Designing a Helical Minibinder Against a Bacterial Sigma Factor

Let us begin with an arginine. It projects from a helix of our target, an RNA polymerase sigma factor from the Sinorhizobium/Ensifer group, and it meets both acidic and oily side chains of the starting binder. That mixture is typical of the site, where charged residues flank a hydrophobic surface.

Here is the target, which may be one domain of the full protein: MPAIGGHASRQSPLLEEQVVDLIPALRAFARTFTSASFEADDLVQETLLRALRSIEQFEPGTSLKSWLFTIMRNAFRTQYKIRTRESPGSTNCAELPIPTAPSQEWSVLNGELRSALGALSPEHREVLVLVAGFGMSYKEAADICDCAIGTIKSRLSRARDELTAQMHGNPLN

And here is the starting minibinder, 67 residues folded into two helices: MSELLEQMFIQIMAMIDIIEEMIEESGDPDSEEIKELIRKLEKLIKLFLELAIENIKEIEEEDEEEE

Modelled complex:
Amino acid sequence: MPAIGGHASRQSPLLEEQVVDLIPALRAFARTFTSASFEADDLVQETLLRALRSIEQFEPGTSLKSWLFTIMRNAFRTQYKIRTRESPGSTNCAELPIPTAPSQEWSVLNGELRSALGALSPEHREVLVLVAGFGMSYKEAADICDCAIGTIKSRLSRARDELTAQMHGNPLN
Amino acid sequence: MSELLEQMFIQIMAMIDIIEEMIEESGDPDSEEIKELIRKLEKLIKLFLELAIENIKEIEEEDEEEE
Repeated sequence: MPAIGGHASRQSPLLEEQVVDLIPALRAFARTFTSASFEADDLVQETLLRALRSIEQFEPGTSLKSWLFTIMRNAFRTQYKIRTRESPGSTNCAELPIPTAPSQEWSVLNGELRSALGALSPEHREVLVLVAGFGMSYKEAADICDCAIGTIKSRLSRARDELTAQMHGNPLN
Repeated sequence: MSELLEQMFIQIMAMIDIIEEMIEESGDPDSEEIKELIRKLEKLIKLFLELAIENIKEIEEEDEEEE
């Protein structure tokens, strides 16, 4: 018999609903790490499994979104290390062939999006997405990225400068 | 502002997935339906990036005032 009167039982139904409400955000964050839709789906699933196993460690009153994003980033970094060890220089996310030739417009737009965000270093891109895209505080972003708040501030400023230069230099105008 | 940007980012990523699926399933990447979605996505991406730059400026200004 599960512990019916336990805090975990009461919190689990409420937390489960909150977790489900966050799935769109989780999937959008996963897409920033992955090049294919199925890889993002796999990362979301792995994140949810890890979250369920660790639900007792979630501190009520703190940001569930931030906690889940931390789990996802950690899950991705573990999978990246496994892939690079097993297949150094692998053809992982970018090398799957496109079975159908995409339209001219799609190829240009997809290249422009990848160019704008890809011109940012991985660290600058990550902070941009967390703070500007997902509304994380400096503190939350620092916890997710496992770095100092001052590092988050400097990375965000550099990301803004780089993105501004991209938009003035050629692009989306 | 940040709630709007999050919804825009989620929508951008969802539209990329939808367009990729439609191209794969239809076999006709030049259909007018796909082209219209691509044009809408392009506009949304441009707007998101412009607003993200402004949002960062506001965050930086608020941080300076708190110090």

Every structure here is modelled, so take each effect on binding as a prediction, not a measurement.

Our arginine is the target's Arg31, and it faces the binder's first helix. The second helix runs past the target's Leu113 toward Arg160 and Lys153. Throughout, substituted residues belong to the binder, and the partners they touch belong to the target. Each design is made from, and compared with, the best so far, which I call the reference.

We start with Arg39Lys and Asp63Phe, both in the second helix. Arg39 forms a salt bridge with the target's Glu105, while Asp63 pairs with Lys153 and rests against Tyr138. The design ranks lower, so we keep the starting sequence. Lys39 finds no lasting partner, and Phe63 retains only Tyr138. Losing the charge pairs is the likely cost, though we cannot say which matters more.

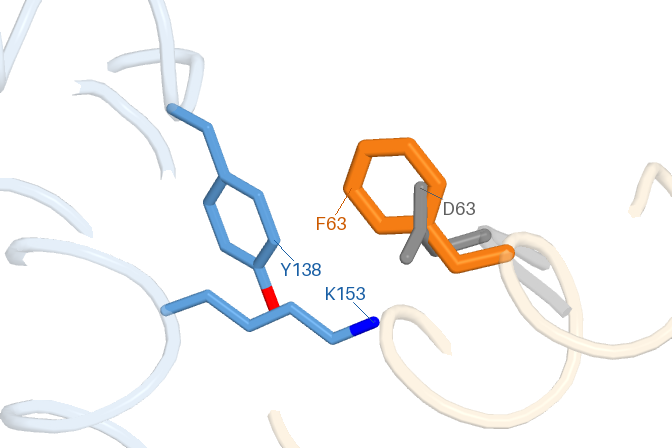
Asp63Phe beside the target's Tyr138 and Lys153, with the old side chain in gray, the new one in orange and target residues in blue. The close-ups each come from a single predicted structure, whose polar contacts are dashed; some don't hold up in repeat predictions, and the text doesn't count them.

Now take Ile45Ala, midway along the second helix, where the isoleucine leans on the target's Leu113. This ranks higher and becomes the reference. Alanine still reaches Leu113, and the binder's Leu49 now joins it there, although its Glu20 leaves the target's Trp106. A smaller side chain may let the helix settle more comfortably against that leucine.

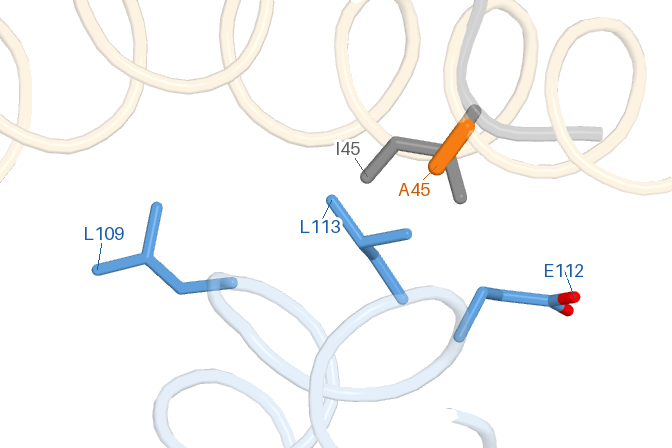
Ile45Ala with the target's Leu109, Glu112 and Leu113.

The next design combines Met13Phe, Ile16Tyr and Phe48Trp. In the first helix, Met13 lies against Ala28 and Arg31, and Ile16 only grazes Arg31 and Leu109. In the second, Phe48 sits on Gly133. The combination ranks higher, and we carry all three forward. Phe13 keeps the methionine's partners and adds Thr32, Leu113 and Arg114. Tyr16 meets Gly111 and Arg114, and Trp48 extends to Leu113 and Ala132. Larger aromatic side chains seem to fill unused space, but the credit belongs to the group.

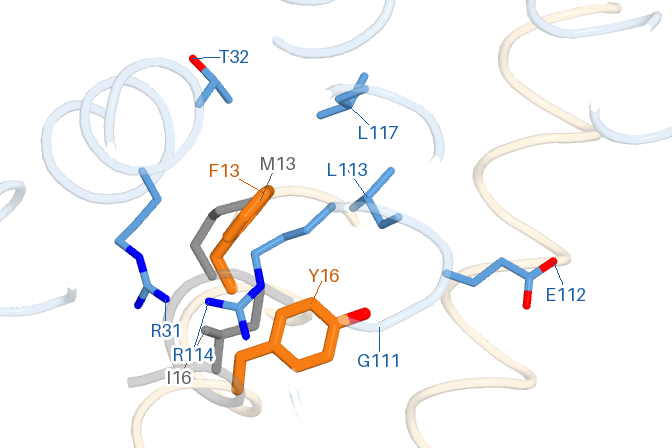
Met13Phe and Ile16Tyr among target residues including Arg31, Thr32, Gly111, Leu113 and Arg114.

Consider Glu6Lys with Glu50Asn. Glu6, early in the first helix, pairs with Lys65 and touches Phe134, while Glu50, in the second, has no regular partner. The result ranks lower. Lys6 still touches Phe134 but puts a positive charge beside the target's Lys65, and Asn50 merely brushes Met167. Turning attraction into repulsion is the most plausible explanation.

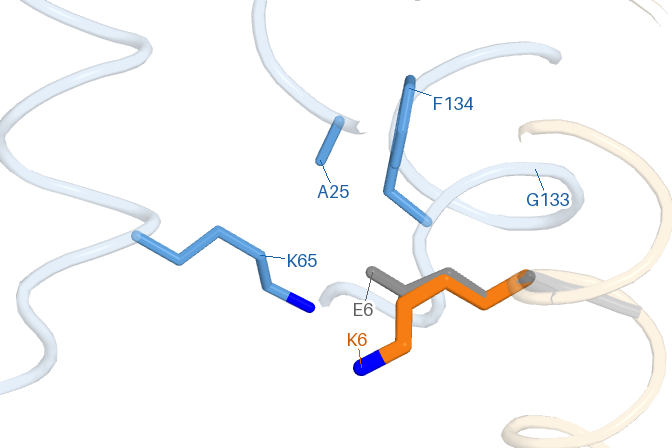
Glu6Lys near the target's Lys65 and Phe134.

In the first helix we now make Asp17Trp and Ile19Tyr. Asp17 forms salt bridges with Arg27 and Arg31, and Ile19 just reaches Leu109. This design ranks far lower. Trp17 lies against those arginines, Ser37 and Asp41, and Tyr19 rests on Leu109, but the binder's Ile38 loses Leu109 and its Phe13 loses Thr32. The added bulk apparently cannot repay the lost charge pairing and disturbed neighbors.

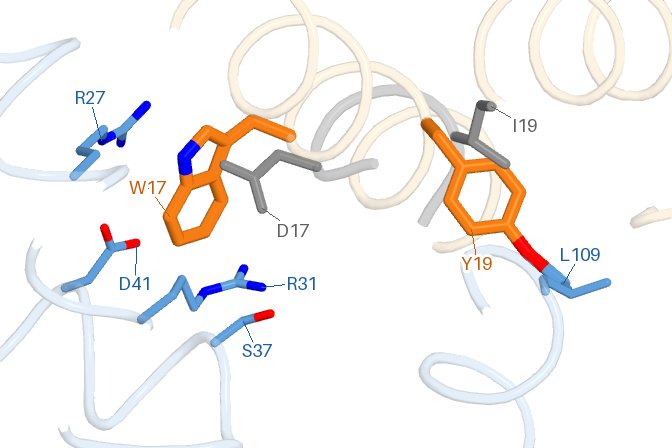
Asp17Trp and Ile19Tyr with the target's Arg27, Arg31, Ser37, Asp41 and Leu109.

What about Glu20Phe with Ala45Lys? Glu20, in the first helix, bridges to Arg31 and Arg114, while Ala45 sits lightly by Glu112 and Leu113. The pair ranks lower than the reference. Phe20 trades the salt bridges for contact with Trp106, Lys45 gains no firm partner, and the binder's Phe13 slips off Thr32 and Leu113. Either removing an acid or adding a long, positive side chain near the target's Arg114 could be responsible.

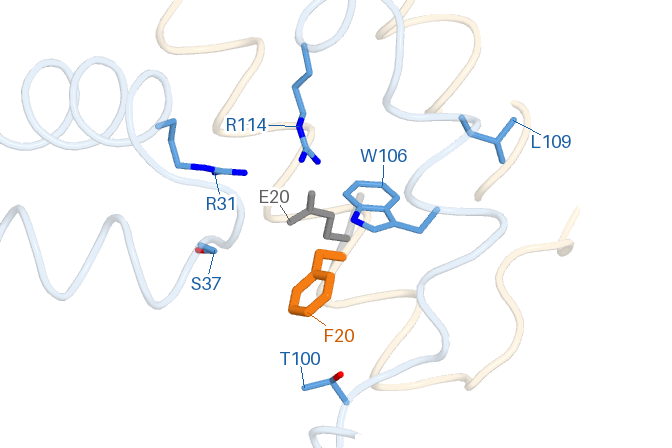
Glu20Phe amid target residues including Arg31, Trp106 and Arg114.

Next come Ser2Glu, Phe9Trp and Glu60Asp. Ser2 skims Gly135, and Glu60 pairs with Arg160. Phe9, in the first helix, occupies a largely hydrophobic pocket of Ala28, Thr32, Leu113, Leu117, Val129, Gly133 and Phe134. Together the substitutions rank far lower. Glu2 touches Gly135 and Asp60 keeps the salt bridge, but Trp9 holds only Leu117, Val129 and Phe134. I suspect the larger ring fits poorly, although it is not tested alone.

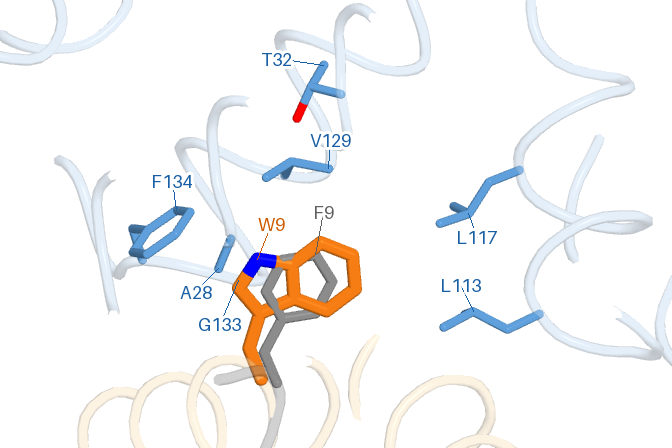
Phe9Trp among target residues including Leu113, Leu117, Val129 and Phe134.

Another design brings Glu24Tyr, Ala52Phe and Asp63Glu. Glu24 touches Trp106, Ala52 in the second helix scarcely meets Ala132, and Asp63 has Tyr138 and its bridge to Lys153. It ranks far lower. Tyr24 has no stable contact, Glu63 preserves the aspartate's partners, and Phe52 presses against Leu128, Ala132, Gly133 and Leu163. Meanwhile the binder's Phe9 loses Gly133 and its Phe13 loses Thr32. Perhaps the ring at 52 acts as a wedge, gaining contacts at the expense of the wider fit.

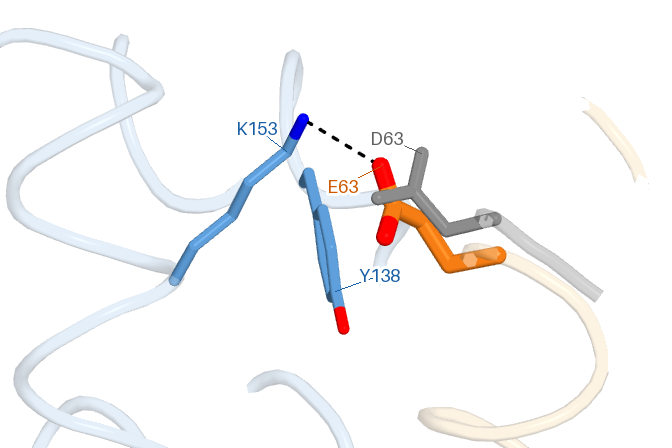
Asp63Glu beside the target's Tyr138 and Lys153.

Late in the second helix, we try Asn55Tyr and Glu64Gly. Asn55 makes only glancing contact with Val131 and Ala132, and Glu64 holds nothing consistently. This design ranks higher, so both substitutions enter the reference. Tyr55 lies firmly on Val131 and Ala132, though the binder's Trp48 gives up Gly133. Gly64 stays unengaged, which makes the ring's coverage of that nonpolar patch the likelier source of the gain.

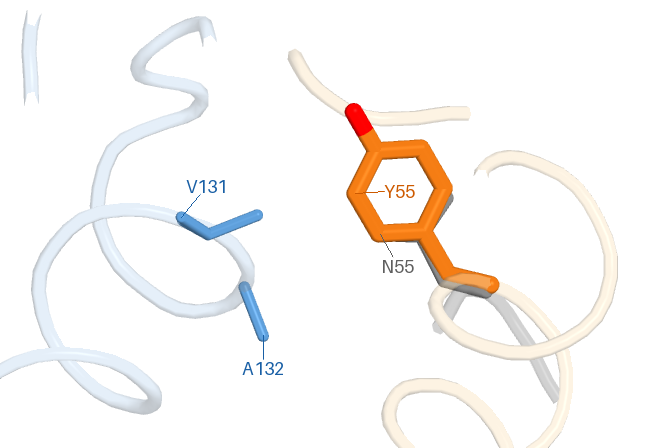
Asn55Tyr with the target's Val131 and Ala132.

Now look at Leu49Met with Glu60Gln. Leu49, in the middle of the second helix, nestles among Glu112, Leu113, Ala116, Leu163 and Met167, and Glu60 bridges to Arg160. The ranking is essentially unchanged, and the reference stays. Met49 keeps all those neighbors except Ala116. Gln60 gives up the salt bridge but touches Ser157 and hydrogen bonds to the backbone of Lys153, so one polar interaction may be standing in for another.

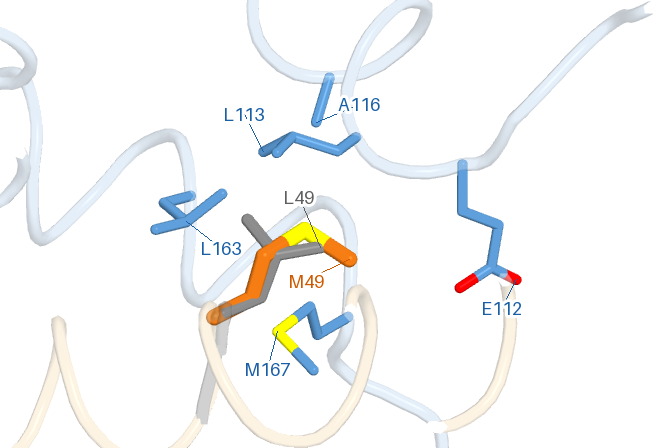
Leu49Met among the target's Glu112, Leu113, Ala116, Leu163 and Met167.

Leu49Ile changes that same leucine, this time alongside Glu65Ala, at a glutamate with no settled target contact. The design comes out about level and is not kept. Ile49 also loses only Ala116, Ala65 remains free, and the binder's Glu20 lets go of Leu109 and Arg114. This part of the target appears to accept several hydrophobic shapes of similar size.

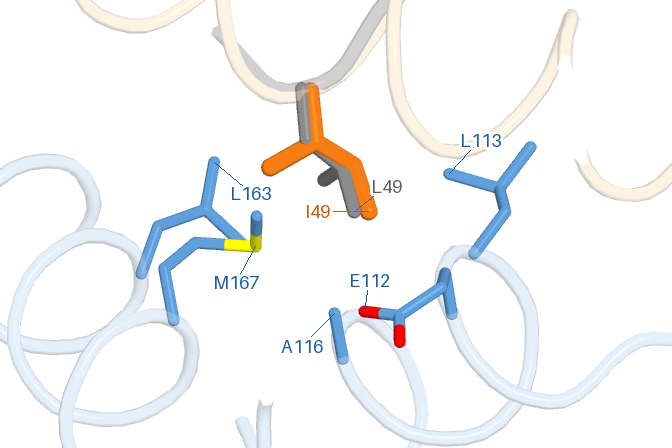
Leu49Ile with the target's Glu112, Leu113, Ala116, Leu163 and Met167.

Back in the first helix, we have Phe9Tyr and Tyr16Ala. Phe9 is in its hydrophobic pocket, and Tyr16 lies along Arg114, hydrogen bonding to its backbone. Here the ranking is lower. Tyr9 gains Ala28 but loses Thr32, Leu113 and Leu117, while Ala16 touches only Leu109. A hydroxyl may be unwelcome in an oily pocket, and alanine cannot replace the tyrosine's hydrogen bond, so both could contribute.

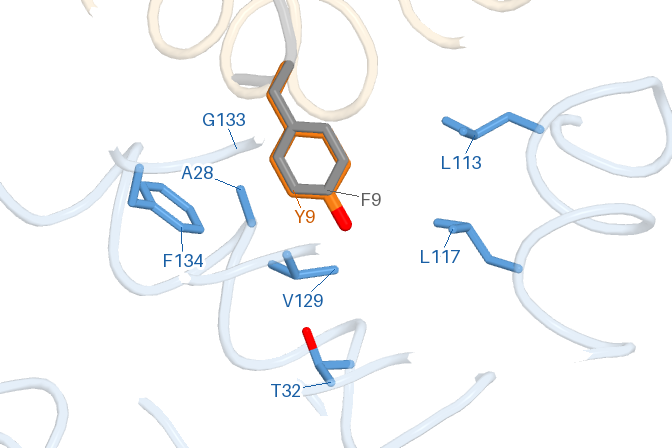
Phe9Tyr among target residues including Ala28, Thr32, Leu113, Leu117 and Phe134.

Take Ala52Asp, Glu60Asn and Asp63Glu together. Ala52 is in faint contact with Ala132, Glu60 pairs with Arg160, and Asp63 engages Lys153 and Tyr138. This set ranks far lower. Asp52 picks up a salt bridge to Arg160, but Asn60 and Glu63 both disengage, and the binder's Leu49 leaves Glu112 and Leu113 while gaining Thr164. The second helix seems to shift, possibly because a charge at 52 suits its nonpolar surroundings poorly.

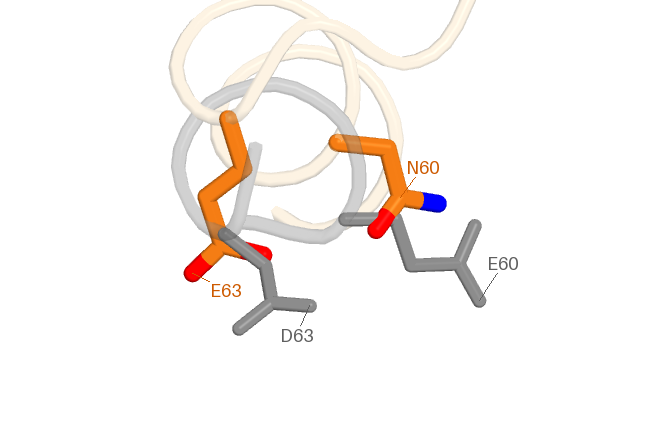
Glu60Asn and Asp63Glu, with the old binder laid onto the new pose and no target residue near enough to draw.

Then we have Asp17Gly with Lys46Arg. In this comparison Asp17 bridges to Arg31, and Lys46, in the second helix, hardly reaches Glu112 and Met167. The design ranks about the same, leaving the reference in place. Gly17 only grazes Arg31, but Arg46 forms a salt bridge with Glu112 and touches Leu172, and the binder's Glu20 gains a hydrogen bond to Ser37. The gains may offset the loss.

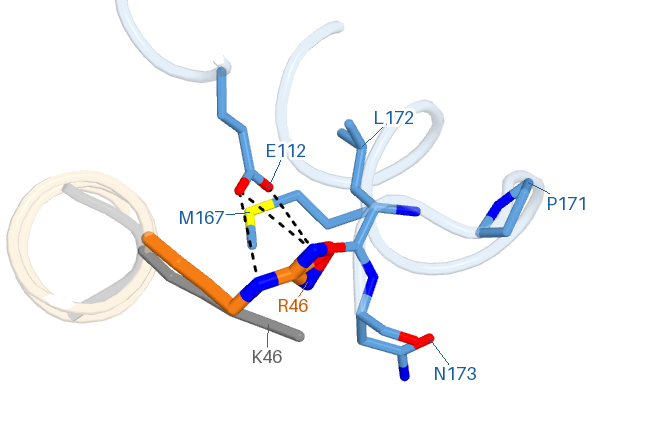
Lys46Arg near target residues including Glu112, Met167 and Leu172.

Our next pair is Glu42Asn and Glu66Pro. Glu42, in the second helix, touches Gly111 and hydrogen bonds to the backbone of Glu112, bringing like charges close. Glu66, in the tail, has no steady partner. The design ranks higher and becomes the reference. Asn42 keeps the backbone bond and rests against Glu112, Pro66 stays unengaged, and the binder's Tyr16 adds a hydrogen bond to the backbone of Asn110. Relief of repulsion is the probable benefit, though the proline may also play a part.

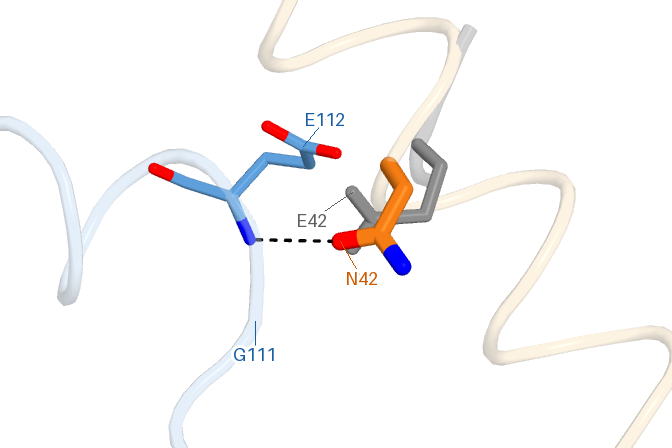
Glu42Asn beside the target's Gly111 and Glu112.

Asp17Leu comes on its own, replacing the aspartate that pairs with Arg27 and Arg31. It ranks lower. Leucine makes only marginal contact with those arginines and Ser37. This suggests the acid is useful, and that the earlier glycine design held level through compensation elsewhere.

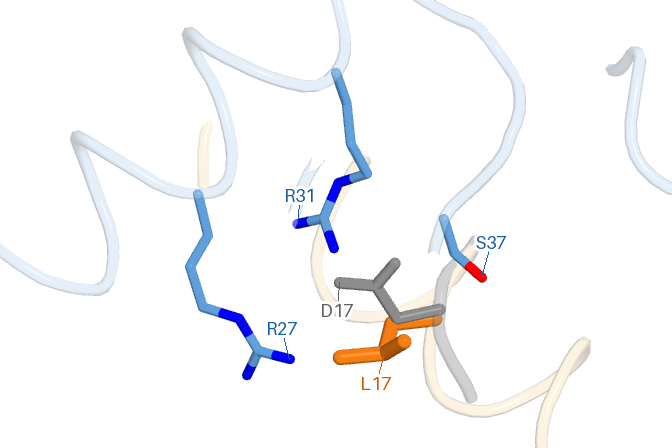
Asp17Leu with the target's Arg27, Arg31 and Ser37.

Now combine Asp17Ala, Ile38Lys and Lys57Pro. Asp17 has its arginine partners, while in the second helix Ile38 rests on Leu109 and Lys57 lies along Arg160. The outcome is a far lower rank. Ala17 scarcely meets the arginines, Lys38 just brushes Val108, Pro57 nearly loses Arg160, and the binder's Tyr16 loses its hydrogen bond to Arg114. Lost salt bridges, lost hydrophobic contact and a proline within a helix are all plausible causes.

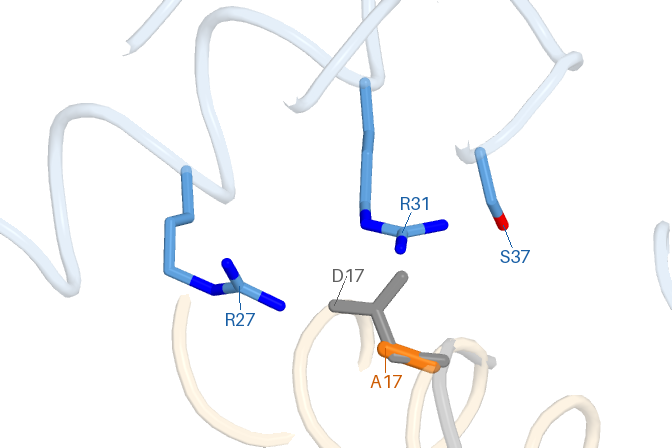
Asp17Ala near the target's Arg27, Arg31 and Ser37.

The best design overall therefore carries Met13Phe, Ile16Tyr, Glu42Asn, Ile45Ala, Phe48Trp, Asn55Tyr, Glu64Gly and Glu66Pro. It ranks far higher than the start, and its interface is predicted with confidence.

Here is its sequence: MSELLEQMFIQIFAMYDIIEEMIEESGDPDSEEIKELIRKLNKLAKLWLELAIEYIKEIEEEDGEPE

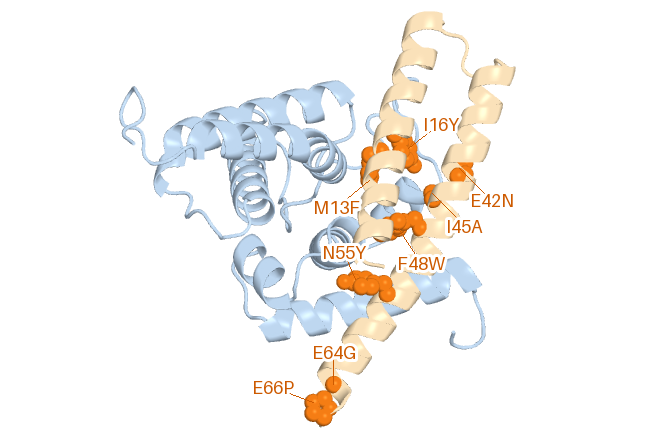
The whole final complex, with the target in pale blue, the binder in pale orange and side chains that differ from the start as orange spheres.

So what does this target want? The predictions favor a closely fitted hydrophobic center. The binder's Phe9 fills the pocket by the target's Leu117, Val129 and Phe134, while its Phe13, Trp48 and a medium-sized hydrophobic residue at 49 gather around the target's Leu113. Tyrosine is favored at 16, where it reaches the target's backbone, and at 55, over Val131 and Ala132. Alanine is preferred at 45 and probably at 52, although both replacements at 52 come with Asp63Glu. Most of these preferences are inferred from grouped substitutions.

Around that center, the predictions favor binder acids facing target bases: Glu6 at Lys65, Asp17 and Glu20 at our opening Arg31, Asp63 at Lys153, and Glu60 at Arg160, though glutamine seems tolerable at 60. Position 42 faces the acidic Glu112 and appears better served by a neutral side chain that can hydrogen bond. For better predicted binding, avoid placing like charges together, trading paired acids for hydrophobic side chains, enlarging the ring at 9, adding bulk or charge at 45 and 52, or putting proline inside the second helix.